Substitutions in a nanobody against a bacterial maturase domain protein

The target is a bacterial group II intron maturase-specific domain-containing protein.

Target sequence: MKDPGSSFDFLGFTFRFDRSLYGAGRYLNIVPSAKSLKRARERIHALTIRRIQKPVEEVIDHVNRFLIGWGNYFSFGYPKVSFKTLDWYVQTRFSRFMRTRSHRHCRHLAGASLYRALMSKGLVYLHKRAVNSL

Starting nanobody, numbered sequentially rather than by an antibody scheme: QVQLQESGGGSVQAGGSLTLSCAASGYTSSILIMGWFRQAPGKENEGVAAISRSGGSTTYADSVKGRFTISRDNAKDTVYLRMNSLKPEDTAIYYCASKVRNTYTGTTYAYWGQGTQVTVSS

Structure prediction before any mutation:
């Protein structure tokens, strides 16, 4: 076993022994690896880069299918920060996607307006799922 | 891993009824609670109904109490959401999710289905 604070990657996760914030003990921190996040961003980029004649709703549907699958796989351990990181990237990609289609109805949306428009069209945000309600 | 598959979504008129199903497969013995969630246009994902593994404990969002009923078929690892007196504001993508015990993060809704659309016309 490696020394405290060391890490290794396995099956797309990074495993690291970290110190507990609330005690003297240590815990096994398990998060999506940097490589897994990079691959996810590349896939989302590919789904959102084309200037082909696809409605934004179709693009959202494809991104959602990927996000749900990715989120299910990486629900093990402590994925919350990584979910936020990926959700931010997705929103950045849709900002660019909307701007490159400037003669379409969404060209001036930004920030909170873009967020509400994407939510209205059903975009999944992994970090916003109601994991502890009910 | 747990896999969830929803079915039964569709379009109905206001006042109508639909029943959603969620079939669970894989390591289903890990499931403590099955829940239904929905994401309506412009809104965040919200809890709708949940049922315990034994079927003895059910919980409902205030907005659906008296109209929606969650039930469980213990023999099939399947839960149902019977939705009556549907309103246009019930229009949403409905997701099935399973709450599992996780030794690292505690109990959480970790596994989600792909979602099924419910559209209620006025």
């Amino acid at each position: 076993m490696k020394d405290p604070g060391s890490s290794f990657d396995f099956l797309g996760f990074t495993f690291r022994f970290d110190r507990s914030l609330y005690g003297a003990g240590r815990y096994l921190n398990i998060v999506p690896s940097a490589k897994s996040l990079k691959r996810a961003r590349e896939r989302i980029h590919a789904l959102t880069i084309r200037r082909i004649q696809k409605p934004v709703e179709e693009v959202i549907d494809h991104v959602n299918r990927f996000l749900i699958g990715w989120g299910n796989y990486f629900s093990f351990g402590y994925p919350k920060v990584s979910f936020k990181t990926l959700d931010w990237y997705v929103q950045t990609r849709f900002s660019r996607f909307m701007r490159t289609r400037s003669h379409r109805h969404c060209r001036h949306l930004a920030g909170a307006s873009l967020y509400r428009a994407l939510m209205s069209k059903g975009l999944v945000y992994l970090h916003k799922r109601a994991v502890n309600s009910l | 891993q747990v896999q969830l598959q929803e079915s039964g979504g569709g379009s109905v008129q206001a006042g109508g009824s639909l029943t959603l199903s969620c079939a669970a497969s894989g390591y289903t013995s890990s499931i403590l609670i099955m829940g239904w969630f929905r994401q309506a246009p412009g809104k965040e994902n919200e809890g709708v109904a949940a049922i315990s593994r034994s079927g003895g404990s059910t919980t409902y969002a205030d907005s659906v109490k008296g109209r929606f009923t969650i039930s469980r078929d213990n023999a099939k690892d399947t839960v149902y959401l019977r939705m009556n007196s549907l309103k246009p504001e019930d229009t949403a993508i409905y997701y099935c999710a399973s709450k599992v015990r996780n030794t690292y993060t505690g109990t959480t809704y970790a596994y989600w289905g792909q979602g099924t659309q419910v559209t209620v016309s006025s």

All structures and binding effects here are predictions that experiments would have to confirm.

1. Q: Binder Y109, in the CDR3 loop, only grazes target L134. What does Y109T do?

A: The variant ranks far worse than the starting design, which remains the baseline. No reliable pose emerges. With so little direct contact, the tyrosine may matter mainly for supporting the loop's shape.

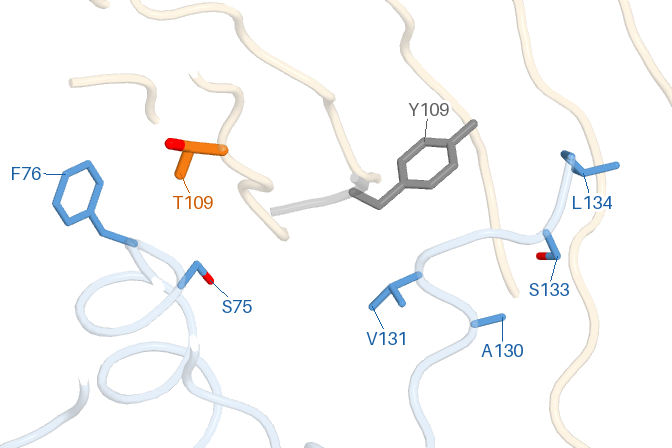
Y109T overlaid on the earlier pose near target S75, F76 and L134, with the old side chain gray, the new one orange and target residues blue. In every panel, a dashed line is a polar contact in that particular model; the text follows the consensus of the predictions, so the two can differ.

2. Q: In CDR3, Y104 lies against target I30, F76 and Y78, with a backbone hydrogen bond to Y78, while G106 has no lasting contact. How does Y104H/G106E fare?

A: It ranks better and becomes the baseline. H104 keeps I30 and F76, and both new residues form backbone-to-backbone hydrogen bonds with target G77. E106 also lies along target Y78, P79 and K80 and bonds to the K80 backbone. Broader contact with this target loop probably helps, though neither substitution is isolated.

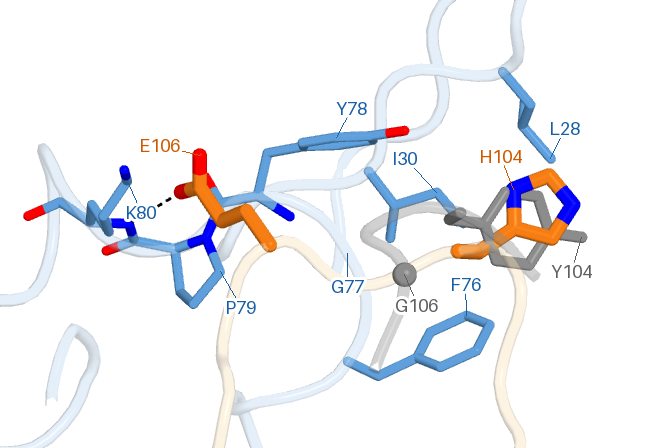
Y104H/G106E beside target I30 and F76 through K80.

3. Q: The backbone of CDR3 residue A110 hydrogen-bonds to target S75. What follows from A110D?

A: Computed binding drops sharply, so alanine stays. The bond survives, but binder framework residue F37 loses target N132 and L134. A carboxylate may be hard to accommodate here, shifting nearby packing.

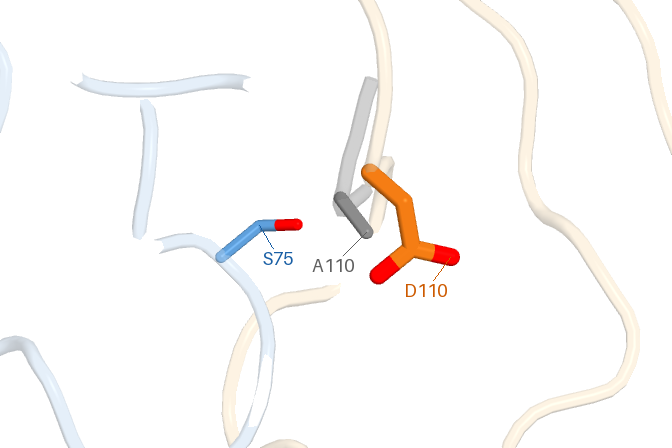
A110D beside target S75.

4. Q: Starting from the same alanine and its bond to target S75, what does A110G do?

A: It ranks far worse and is dropped. The bond again persists, but binder F37 loses target L134, and binder T108 its bond to target N132. Removing the methyl group may leave the loop too flexible.

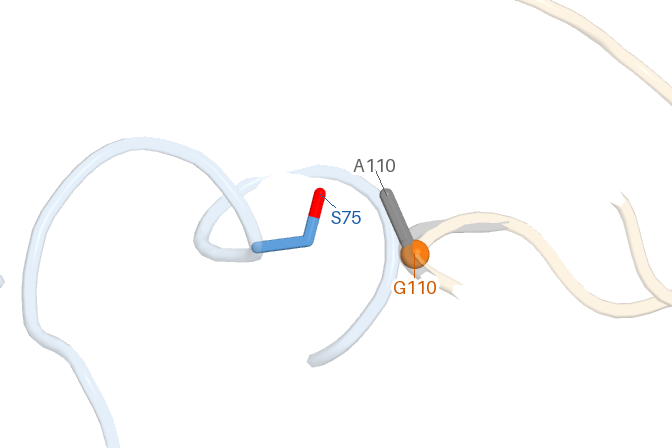
A110G beside target S75.

5. Q: Binder E106 spans target G77 through K80, and its CDR3 neighbor T108 hydrogen-bonds to the backbones of target A130 and N132. What about E106M/T108V?

A: The pair is predicted to destabilize the complex greatly, and the baseline stands. M106 keeps only G77 and Y78, while V108 trades both bonds for contact with target S133. Nonpolar side chains cannot replace polar hydrogen bonding, a plausible cost at either position.

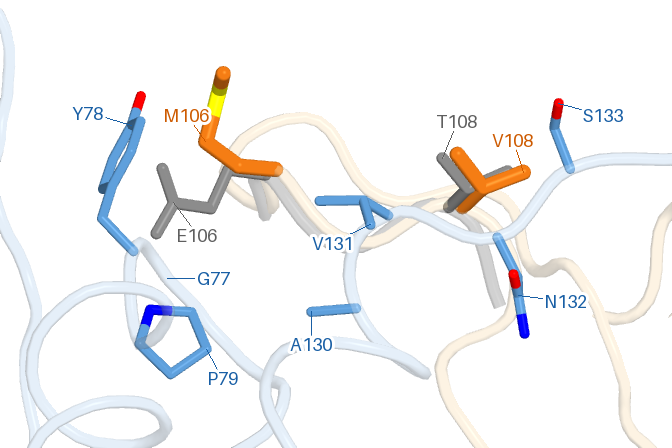
E106M/T108V near target G77, Y78, N132 and S133.

6. Q: How does T108Y alone fare, replacing the threonine bonded to target A130 and N132?

A: Computed binding falls steeply, so threonine stays. Y108 rests against A130 without either bond, and the binder's framework loses hydrogen bonds from Q39 to target L123 and from E44 to target Y115. The bulky ring may displace the whole nanobody.

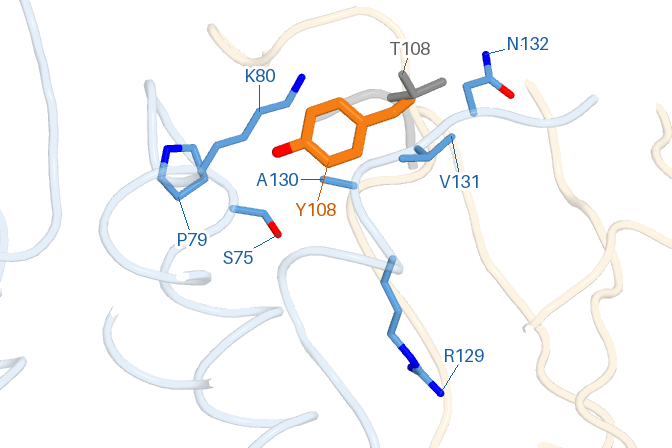
T108Y near target A130, V131 and N132.

7. Q: Binder E106 contacts target G77 through K80, T108 bonds to target A130 and N132, and Y109 now bonds to the target L134 backbone. What does E106Y/T108Q/Y109L do?

A: It ranks far worse and is discarded. The nanobody cannot be placed reliably. Losing Y109 could suffice, as in round 1, but the three effects are inseparable.

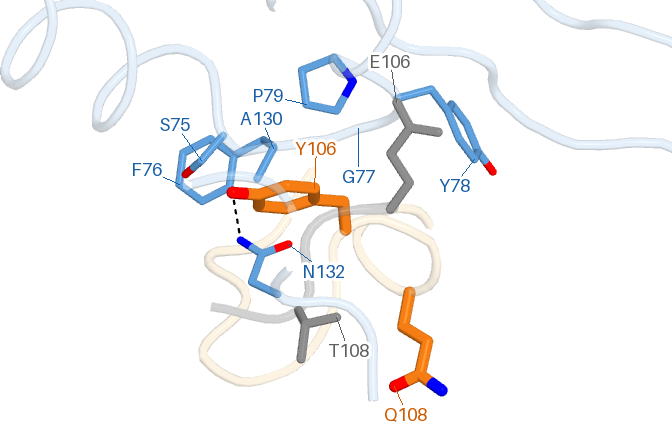
E106Y/T108Q near target G77, Y78, A130 and N132.

8. Q: Binder A110 still makes its backbone bond to target S75. What happens with A110S?

A: Computed binding goes up, and serine joins the baseline. S110 only brushes target G71, N72 and S75, and binder T108 loses its bond to target N132, so the contacts do not explain the gain. The position may prefer a small, neutral side chain.

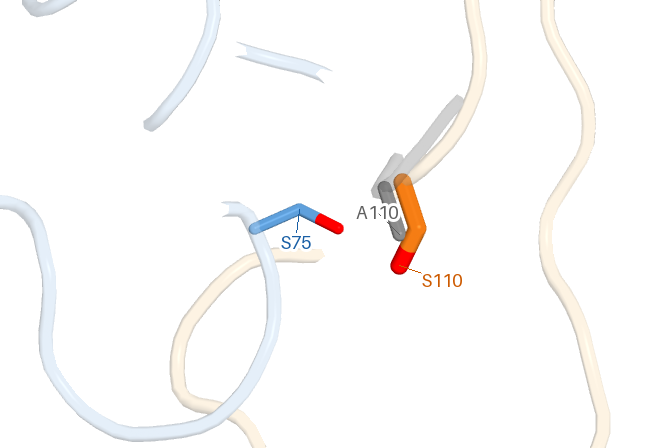
A110S beside target S75.

9. Q: In CDR3, N102 touches target F76, T107 touches target S75 and P79 and bonds to the S75 backbone, and Y109 bonds to target L134. How does N102Q/T107D/Y109A compare?

A: It ranks far below the baseline, which stands. There is no dependable pose to inspect. Removing the Y109 ring is one suspect, and adding charge at 107 is another.

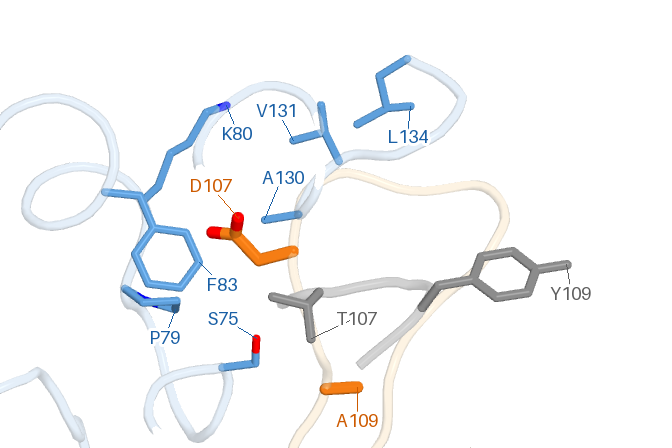
T107D/Y109A near target S75, P79 and L134.

10. Q: Binder H104 contacts target L28, I30, F76 and G77, E106 spans target G77 through K80, and T107 meets target S75 and P79. What does H104F/E106Q/T107L do?

A: It is predicted to stabilize the complex and becomes the baseline. F104 gives up L28 and gains target Y78, while Q106 preserves the glutamate's contacts. L107 loses the bond to S75 but packs against target S75, P79, K80, F83 and A130. Filling this largely nonpolar patch may help, though this round alone cannot assign credit.

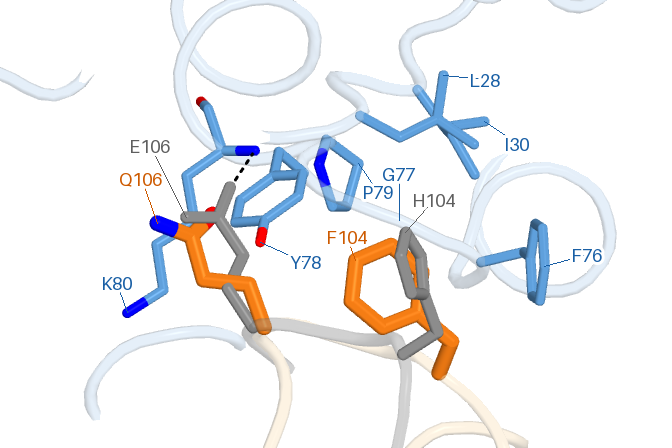
H104F/E106Q near target L28, I30 and F76 through K80.

11. Q: Binder F104 sits against target I30, F76, G77 and Y78. What does the reversal F104H do?

A: Computed binding is about unchanged, and phenylalanine stays. H104 keeps I30, F76 and the G77 backbone bond, exchanging the other packing for a bond to the target L28 backbone. Either ring seems to suit this surface.

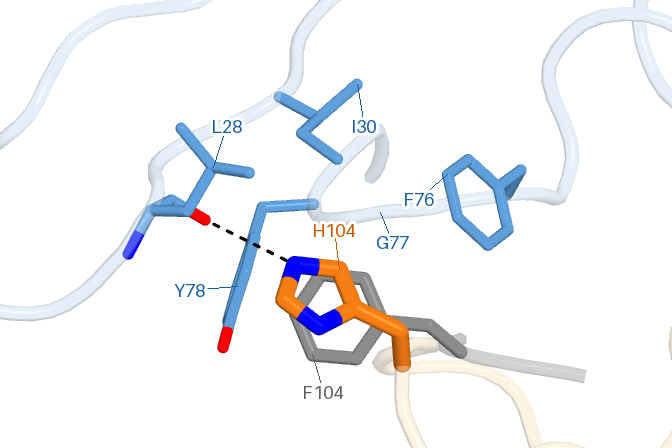
F104H beside target L28, I30 and F76 through Y78.

12. Q: Binder Q106 runs along target Y78, P79 and K80, bonding to the G77 and K80 backbones. What about Q106E?

A: It ranks about level, so glutamine stays. The contacts are the same, with no salt bridge to K80. Shape and hydrogen bonding appear to matter more here than charge.

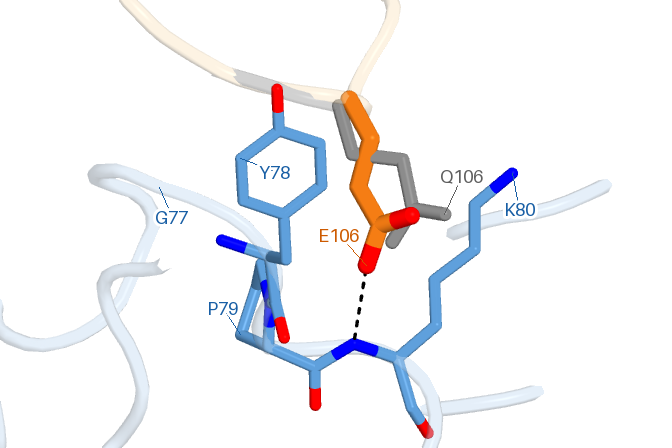
Q106E beside target G77 through K80.

13. Q: Binder F104 covers target I30 and F76 through Y78, T105 bonds to the target S75 backbone, and T108 now lacks a steady partner. How does F104L/T105K/T108F fare?

A: Computed binding goes far down, and none of the three is kept. No trustworthy pose results. A ring at 108 may obstruct the fit, echoing round 6, but the other substitutions could contribute.

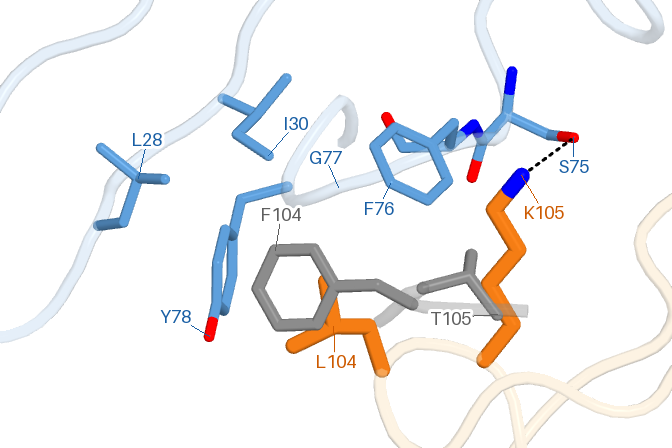
F104L/T105K near target I30 and S75 through Y78.

14. Q: Binder L107 nestles among target S75, P79, K80, F83 and A130. What does L107T do?

A: It ranks worse, so leucine stays. T107 reaches only S75 and A130, and binder F104 loses its packing against target G77. Together with rounds 11 and 12, this points to leucine's larger hydrophobic surface as the main gain in round 10.

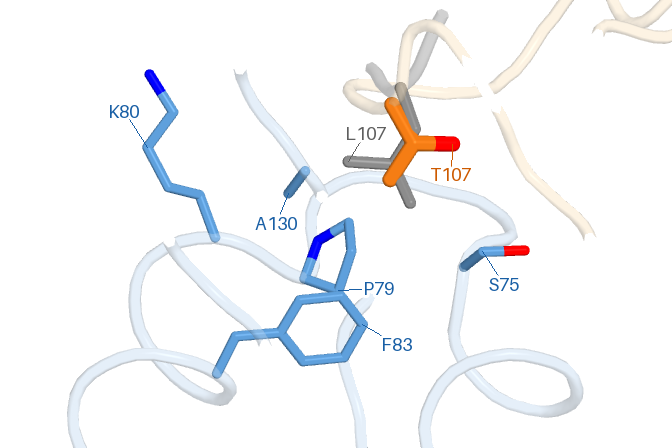
L107T among target S75, P79, K80, F83 and A130.

15. Q: Binder F104 covers target I30 and F76 through Y78, and Q106 follows target G77 through K80. What comes of F104R/Q106G?

A: The pair is predicted to destabilize the complex severely and is dropped. R104 bonds to the target L28 backbone and touches Y78, while G106 holds nothing steadily. Both G77 bonds vanish, as do framework bonds to target L123 and Y115. Releasing the target loop probably unsettles the wider interface.

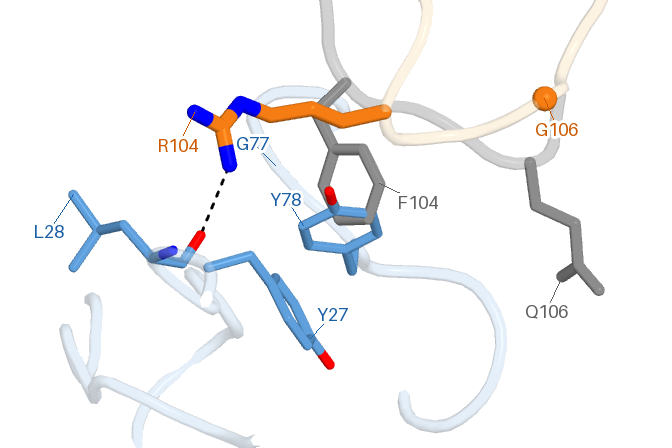
F104R/Q106G near target Y27, L28, G77 and Y78, with the old binder overlaid on the new pose.

16. Q: In this baseline, binder Y109 makes only faint contact with target L134. What does Y109G do?

A: It ranks far worse, and tyrosine stays. As with threonine, no convincing pose appears, again suggesting a structural role that target contacts do not reveal.

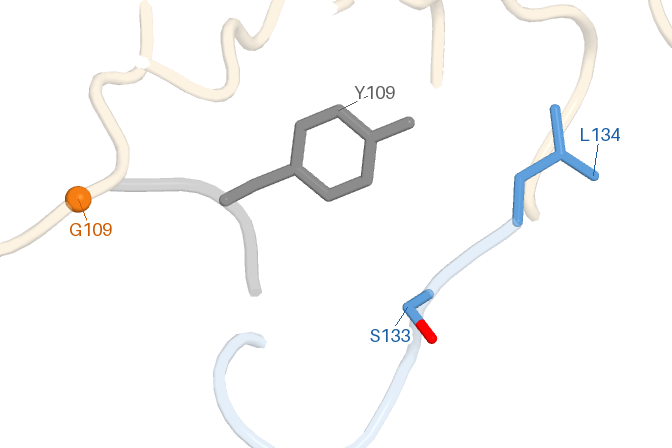
Y109G overlaid on the earlier pose near target S133 and L134.

17. Q: Binder L107 contacts target S75, P79, K80, F83 and A130. How does L107R fare?

A: Computed binding falls sharply, leaving the baseline in place. The pose is too uncertain to interpret, but a long, positive side chain probably fits poorly in a nonpolar patch beside K80.

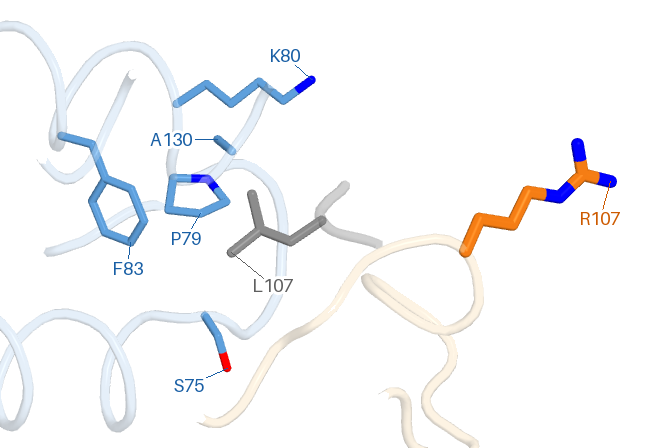
L107R overlaid on the earlier pose near target P79, K80 and F83.

The best design comes from round 10 and carries Y104F/G106Q/T107L/A110S. It ranks far better than the start, and its interface is predicted with moderate confidence.

Final sequence: QVQLQESGGGSVQAGGSLTLSCAASGYTSSILIMGWFRQAPGKENEGVAAISRSGGSTTYADSVKGRFTISRDNAKDTVYLRMNSLKPEDTAIYYCASKVRNTFTQLTYSYWGQGTQVTVSS

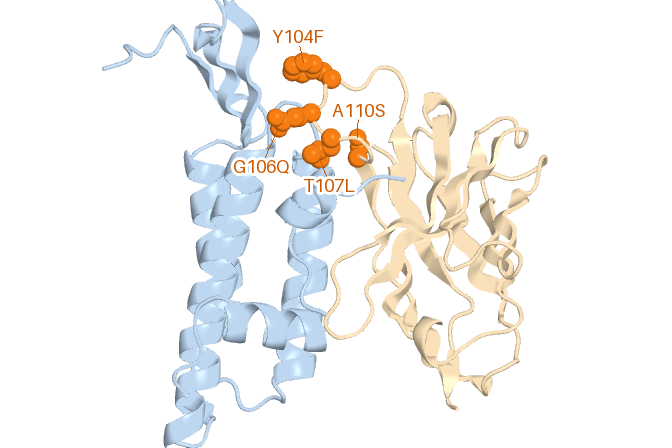
The final complex, with the target pale blue, the binder pale orange and the changed side chains as orange spheres.

The predictions favor a CDR3 that follows the target from S75 to K80 and hydrogen-bonds to the G77 backbone. That means a phenylalanine or histidine ring at binder position 104 against target I30 and F76, glutamine or glutamate at 106 reaching the target K80 backbone, and leucine at 107 against target P79, F83 and A130. They also favor the binder's T108, Y109 and S110, despite their sparse contacts. Framework residues Q39, E44 and W112 extend the modelled interface to target L123, K128 and N72 respectively, though no round varies them.

Single substitutions to avoid on these predictions are arginine or threonine at 107, tyrosine at 108, threonine or glycine at 109, and aspartate or glycine at 110. A residue that scarcely meets the target is not necessarily free to change.